The target was a putative bacterial endonuclease: MFTVYVLHCPSYNKIYIGFTSDLESRLKSHNIFASKGWTIKFRPWVLIYTEEYTSKAEAMKREKNFKGAKGRAEIWNMIKLRKDN

The starting antibody Fv, numbered sequentially along each chain: VH: DVQLQESGPSLVKPSQTLSLTCSVTGDSIRGIMWSWIRKFPGNRLEYMGYVSPGGSKYYNPSLKSRISITRDTSKNQYYLDLNSVTTEDTATYYCANYDLDYWGQGTLVTVSA VL: DIVLTQSPATLSVTPGNSVSLSCRASQSVDIYLHWYQQKSHESPRLLIKYASQSVSGIPSRFSGSGSGTDFTLSINSVETEDFGMYFCQQSARLIKTFGGGTKLEIK

Co-folded model of the target and the binder:
Amino acid sequence: MFTVYVLHCPSYNKIYIGFTSDLESRLKSHNIFASKGWTIKFRPWVLIYTEEYTSKAEAMKREKNFKGAKGRAEIWNMIKLRKDN
Amino acid sequence: DVQLQESGPSLVKPSQTLSLTCSVTGDSIRGIMWSWIRKFPGNRLEYMGYVSPGGSKYYNPSLKSRISITRDTSKNQYYLDLNSVTTEDTATYYCANYDLDYWGQGTLVTVSA
Amino acid sequence: DIVLTQSPATLSVTPGNSVSLSCRASQSVDIYLHWYQQKSHESPRLLIKYASQSVSGIPSRFSGSGSGTDFTLSINSVETEDFGMYFCQQSARLIKTFGGGTKLEIK
Repeated sequence: MFTVYVLHCPSYNKIYIGFTSDLESRLKSHNIFASKGWTIKFRPWVLIYTEEYTSKAEAMKREKNFKGAKGRAEIWNMIKLRKDN
Repeated sequence: DVQLQESGPSLVKPSQTLSLTCSVTGDSIRGIMWSWIRKFPGNRLEYMGYVSPGGSKYYNPSLKSRISITRDTSKNQYYLDLNSVTTEDTATYYCANYDLDYWGQGTLVTVSA
Repeated sequence: DIVLTQSPATLSVTPGNSVSLSCRASQSVDIYLHWYQQKSHESPRLLIKYASQSVSGIPSRFSGSGSGTDFTLSINSVETEDFGMYFCQQSARLIKTFGGGTKLEIK
């Protein structure tokens, strides 16, 4: 089982799009264990979206589509809905 | 001014399925992750799980596949089903968003013969 | 699972005095620790998010501190409306967990 996920950093209005076979471990890495790199600069991260696939190839394709212009627009619309609530 | 309201039976017999509805008003449930939480007698809170806009679900392993969380965006509602209940499932049940900054008022469900 | 241990279980205070409530995590949760108030027959109310960030509409007498495993909620000059239960909650994992609570009651 593979999960495509989106994180949002409200403080800097950044998004992170990824996929993983183990979402719990991946979130722990983003939130706790990473000691260097881009994502540590923008903590805290908020999980705003997940989608599951049985195929790694389908998850990778979905992640790539999310990183495109239409996919990012969809993500920013979800973030807008969260803020306006 | 988003508001959440739980509804469903207040009494359920052992071995039956506990079914609850969360009705959301003031905005659409589309595009947001939604959760169920319960508070047992004695003030212990347990996070039960979520449903995501992408359709994926994640459940607390303590519930051993007894749990199902679903949604109907056309009714602006999401749902909890908890199968094979026992008296240990007696609790106040809350709906909330994933970030837990919007909570319903809670509904007490008693499981008793 | 991350266990959150709150102390004390009950705290009796005279209005006007200040108090501190403790939350200790069994593993690091970095800053992903939040504080809630719950009065009788009410739902939990978020007081402090991400260890120390203020929440709109919450009186400034509530403040939070800590990171990693040790966290404190401070209430400066307790008011009669503050009596009730206080819970900490971690969001460092997919499955959120809550502390057992501290009951704040009038002395």

All structures, and all verdicts on whether binding rose, fell or held steady, were computed rather than measured.

The first mutant carried heavy-chain S56A, and predicted binding was about the same. In CDR-H2, the serine had hydrogen-bonded to the backbone and side chain of target T50. Alanine gave up those bonds but still rested against target T50, E51 and E52, suggesting that the hydroxyl added little here. The starting design remained the parent, the best design so far and the basis for the next mutant.

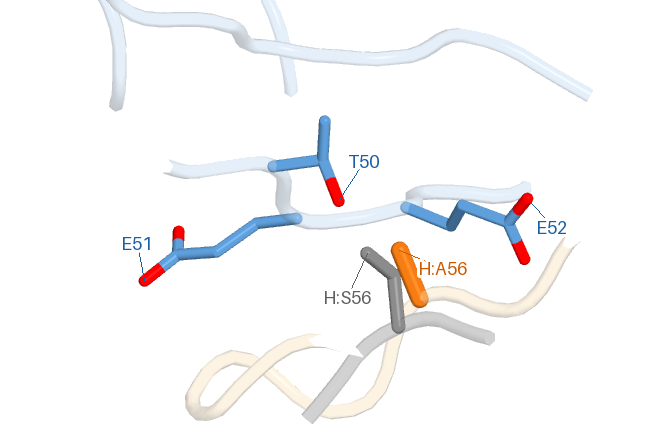
Heavy-chain S56A beside target T50, E51 and E52, with the old side chain gray, the new one orange and target residues blue. Only one of the repeated predictions is pictured each time, with dashes for its possible hydrogen bonds; the discussion ignores those that don't recur across predictions.

Heavy-chain D27Y, in CDR-H1, left predicted affinity essentially unchanged. The aspartate had only grazed target L81, D84 and N85, whereas tyrosine lay against target L81, R82 and N85 and formed hydrogen bonds there. Chain ends are often mobile, which may be why gripping this one earned nothing. The replacement was not kept.

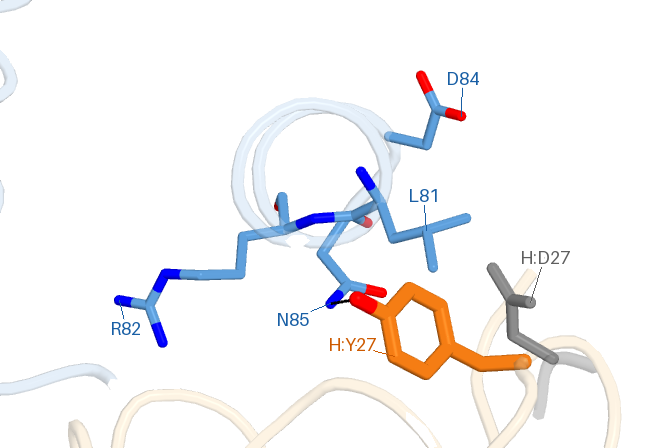
Heavy-chain D27Y with target L81, R82, D84 and N85.

With heavy-chain Y50I, predicted binding was stronger. This CDR-H2 tyrosine had merely brushed target L23, L47 and T50, and isoleucine made no lasting contact. Nearby, however, heavy-chain Y58 settled against target L23 and T50 and hydrogen-bonded to the latter, while some packing elsewhere was lost. The benefit may have come indirectly, from giving a neighbor room. This mutant became the parent.

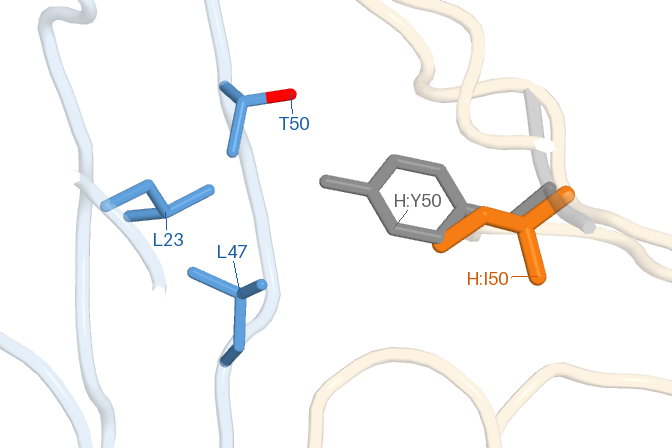
Heavy-chain Y50I with target L23, L47 and T50.

Next came heavy-chain G54S, which made the antibody far less likely to bind, by the model. The CDR-H2 glycine had sat at the fringe of target Y49, T50 and E51. The mutant could not be placed reliably on the target, so no contacts were available to explain the drop, and glycine stayed.

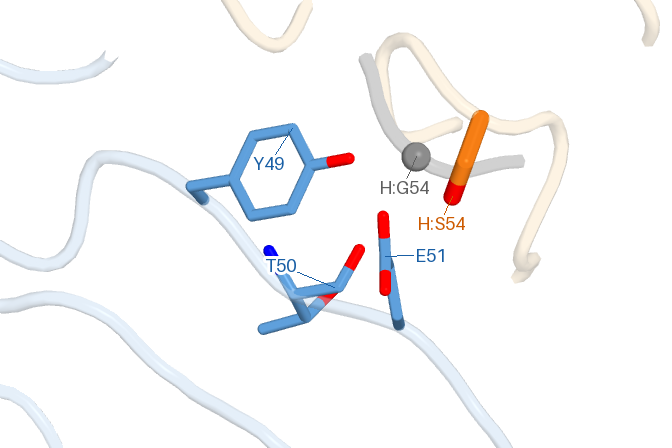
Heavy-chain G54S laid onto the parent's pose, near target Y49, T50 and E51.

Light-chain L94V, in CDR-L3, was expected to hurt. Both residues hydrogen-bonded to target E24 through their backbone, and the shorter valine added packing against target L23 and E24. The contacts did not account for the loss, and the parent was retained.

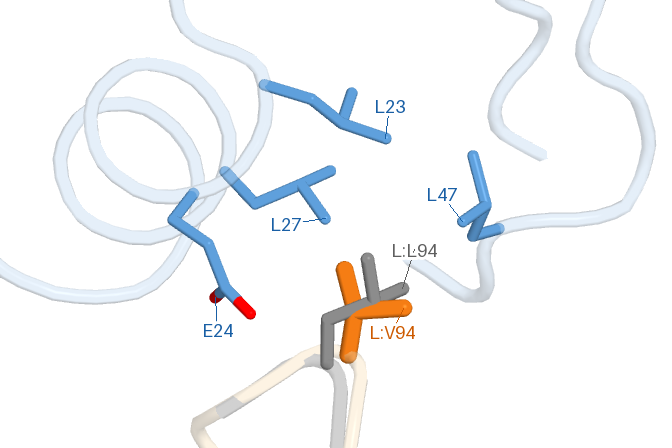
Light-chain L94V with target L23, E24, L27 and L47.

Heavy-chain D27R made no real difference to predicted binding. Where aspartate had skimmed target L81, arginine leaned on target R82 and hydrogen-bonded to the backbones of target R82 and D84. As with tyrosine, extra contacts near the target's C-terminus seemed to count for little, and the replacement was dropped.

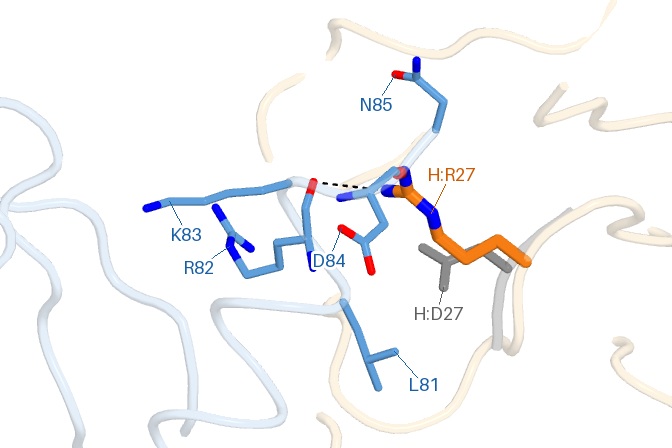
Heavy-chain D27R beside the target stretch from L81 to N85.

Pairing light-chain R93S with L94V held predicted affinity about level. Serine removed a positive charge that had sat close to the likewise positive target K28. Valine touched target L23, E24 and L47, and the backbone of light-chain I95 gained a hydrogen bond to target E24. Since valine alone had been unfavorable, serine plausibly offset its cost. The pair was not carried forward.

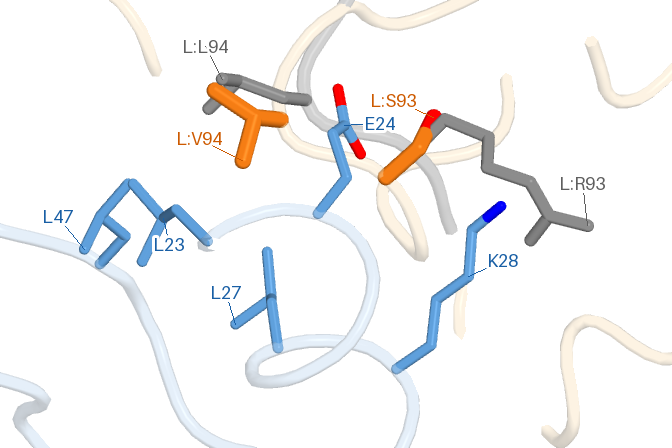
Light-chain R93S and L94V with target L23, E24, L27, K28 and L47.

Predicted affinity fell with light-chain L94F. Phenylalanine preserved the backbone hydrogen bond to target E24 and reached target L23 and L47. An aromatic ring against leucines looks like a good match, so the contacts offered no clear reason for the decline. The parent kept its leucine.

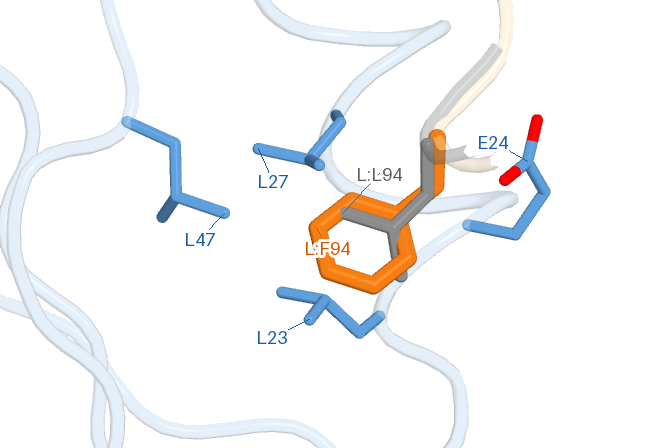
Light-chain L94F with target L23, E24, L27 and L47.

Light-chain Y32S and A92L together were predicted to diminish binding. The CDR-L1 tyrosine had hydrogen-bonded to the backbone and side chain of target N31 while lying against target N31, I32 and P44. Serine did none of this. The new leucine in CDR-L3 met target I32, but that probably could not make up for the missing ring, although neither replacement was tested alone. Both were discarded.

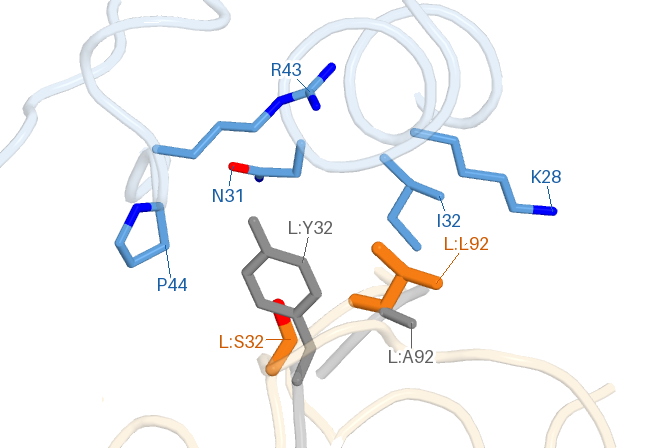
Light-chain Y32S and A92L with target K28, N31, I32, R43 and P44.

A mutant combining heavy-chain Y58K with light-chain Y32F and R93K had weaker predicted binding. Heavy-chain K58 lost the tyrosine's packing on target L23 and T50 and its hydrogen bonds to target T50 and E52. Light-chain F32 kept the ring contacts but had no hydroxyl to offer target N31, and light-chain K93 still placed a positive charge beside target K28. The cost could not be assigned to any one replacement, and none was kept.

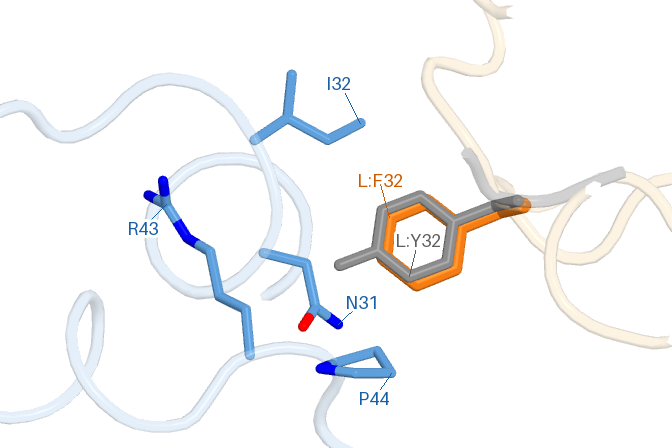
Light-chain Y32F with target N31, I32, R43 and P44.

On its own, light-chain R93S was expected to help. Arginine had pressed against target E24 and K28, while the small, neutral serine hardly reached either. Light-chain L94 also gained contact with target L23. Relief of the repulsion with target K28 was a likely explanation, and it fitted the earlier hint that serine had compensated for valine. This mutant took over as the parent.

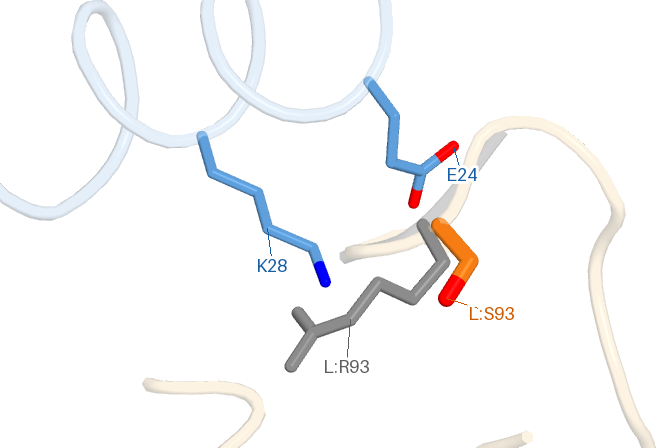
Light-chain R93S with target E24 and K28.

Heavy-chain Y58N lowered predicted affinity. The tyrosine had spanned target L23, T50 and E52, hydrogen-bonding to the last two, and asparagine was apparently too short to do the same. Other CDR-H2 residues picked up contacts with that target strand, but light-chain Y32 lost part of its hold on target N31 and I32. The parent stood.

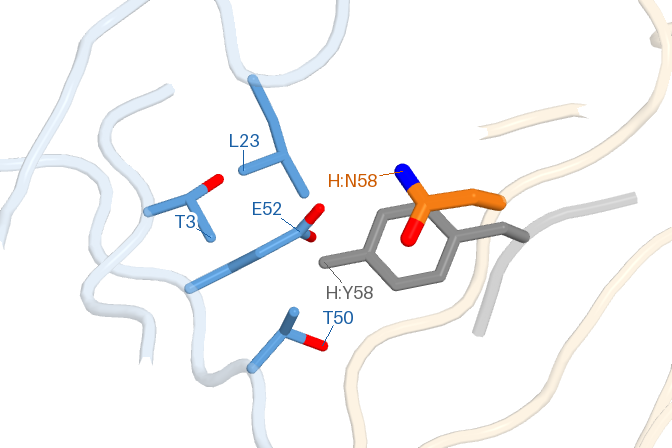
Heavy-chain Y58N with target T3, L23, T50 and E52.

After the light-chain replacement L94K, predicted binding was much weaker. Leucine had rested on target L23, with its backbone bonded to target E24. No dependable pose emerged for the mutant, so any explanation is tentative, but a charged side chain would be costly to bury near target L23, L27 and L47. Lysine was rejected.

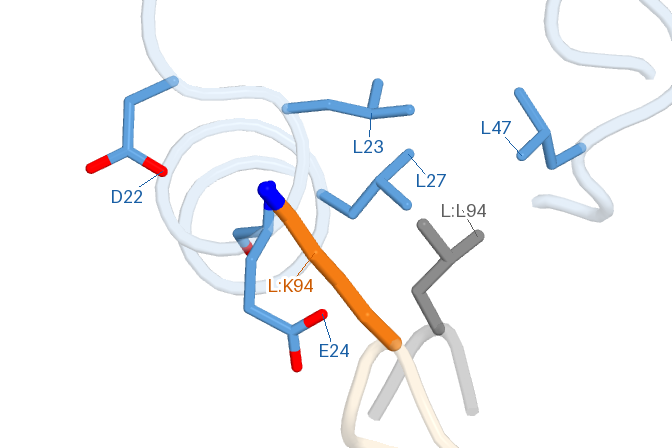
Light-chain L94K laid onto the parent's pose, near target D22, L23, E24, L27 and L47.

Heavy-chain G54S and K57A arrived together with light-chain L94V, and predicted affinity rose. Unlike glycine, heavy-chain S54 nestled against target Y49 and E51 and hydrogen-bonded to the backbone of target T50, as heavy-chain S56 let go of its bonds to that residue. Heavy-chain A57 just brushed target E52, where lysine had made no stable contact. Light-chain V94 extended the leucine's packing from target L23 to E24, L27 and L47.

The serine and valine had each been unfavorable alone in an earlier parent, so their effects seemed to depend on their surroundings. Removing the heavy-chain lysine may have let CDR-H2 settle differently, but no mutant isolated that change, and the parent had also acquired light-chain S93 in the meantime. All three replacements passed into the new parent.

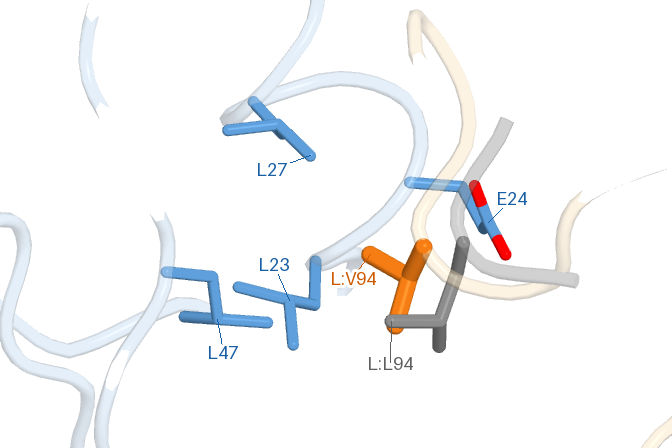
Light-chain L94V with target L23, E24, L27 and L47.

Heavy-chain I50Y and Y58R were jointly predicted to boost binding. The restored tyrosine packed against and hydrogen-bonded to target T50, which isoleucine had not engaged. Arginine maintained the contact with target L23 and added a hydrogen bond to target T3 and a salt bridge to target E52, a good use of its long stem and charged tip. Perhaps tyrosine fitted better at heavy-chain position 50 once position 58 no longer held a ring, though the two effects were not separated. Both were carried forward.

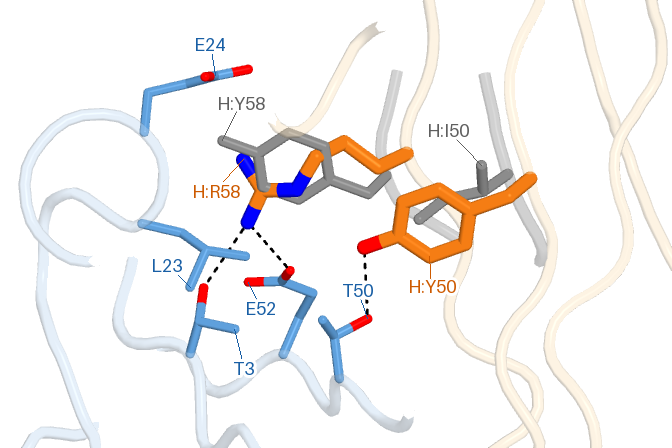
Heavy-chain I50Y and Y58R with target T3, L23, E24, T50 and E52.

The heavy-chain Y98A mutant was less likely to bind, by the model. This CDR-H3 tyrosine had covered target L47, which alanine did not reach. Light-chain V94 lost touch with the same leucine, and light-chain contacts around target N31 and I32 shifted. Uncovering a hydrophobic spot probably explained the decline, and the tyrosine was retained.

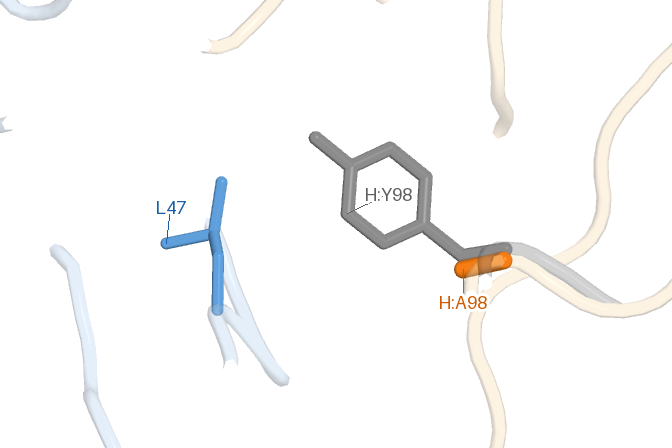
Heavy-chain Y98A with target L47.

With heavy-chain Y50R and S56P, predicted affinity fell sharply. In the parent, the tyrosine had hydrogen-bonded to target T50 and the serine to the backbone of target E52. The mutant had no trustworthy pose. Arginine may have been repelled by heavy-chain R58, or proline may have distorted CDR-H2, but neither could be singled out. The pair was set aside.

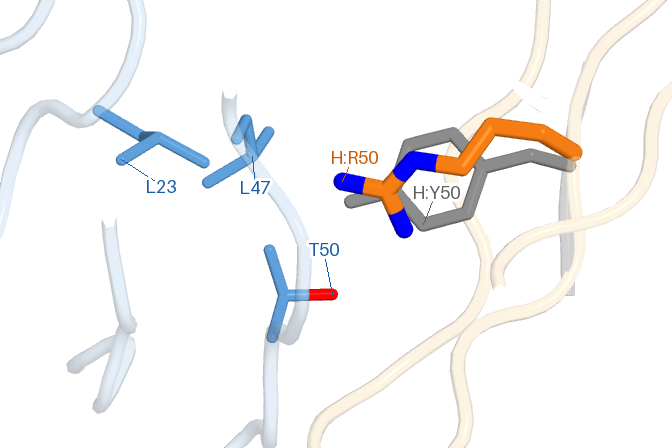
Heavy-chain Y50R laid onto the parent's pose, near target L23, L47 and T50.

The best design overall carried heavy-chain G54S, K57A and Y58R and light-chain R93S and L94V, with heavy-chain position 50 back at its original tyrosine. Its predicted binding was far stronger than that of the starting antibody, and its interface was modelled with confidence.

Its sequence: VH: DVQLQESGPSLVKPSQTLSLTCSVTGDSIRGIMWSWIRKFPGNRLEYMGYVSPSGSARYNPSLKSRISITRDTSKNQYYLDLNSVTTEDTATYYCANYDLDYWGQGTLVTVSA VL: DIVLTQSPATLSVTPGNSVSLSCRASQSVDIYLHWYQQKSHESPRLLIKYASQSVSGIPSRFSGSGSGTDFTLSINSVETEDFGMYFCQQSASVIKTFGGGTKLEIK

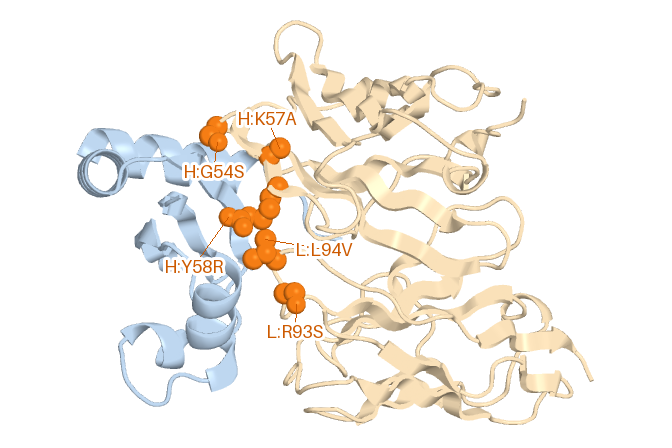
The final complex, with the target pale blue, the binder pale orange and side chains that differ from the start as orange spheres.

For this target, the predictions favored a CDR-H2 fitted closely along the strand from target L47 to E52. Small serines at heavy-chain positions 52, 54 and 56 hydrogen-bonded to its backbone, while heavy-chain Y50 paired with a long, positive R58 to engage target T50 and E52. Hydrophobic cover for target L47 came from heavy-chain M33 and Y98 and from a compact, nonpolar residue at light-chain position 94, where valine was favored only in combination, as was heavy-chain S54. The model also preferred a small, neutral residue at light-chain position 93 and kept light-chain Y32 against target N31, I32 and P44. Heavy-chain D99 supplied a salt bridge to target R82, though it was never varied.

The predictions argued against a positive charge beside target K28, lysine or phenylalanine at light-chain position 94, and short side chains at heavy-chain positions 58 and 98. Combinations that replaced light-chain Y32, or joined heavy-chain R50 with P56, also fared poorly, and extra contacts from heavy-chain position 27 to the target's tail brought no predicted gain.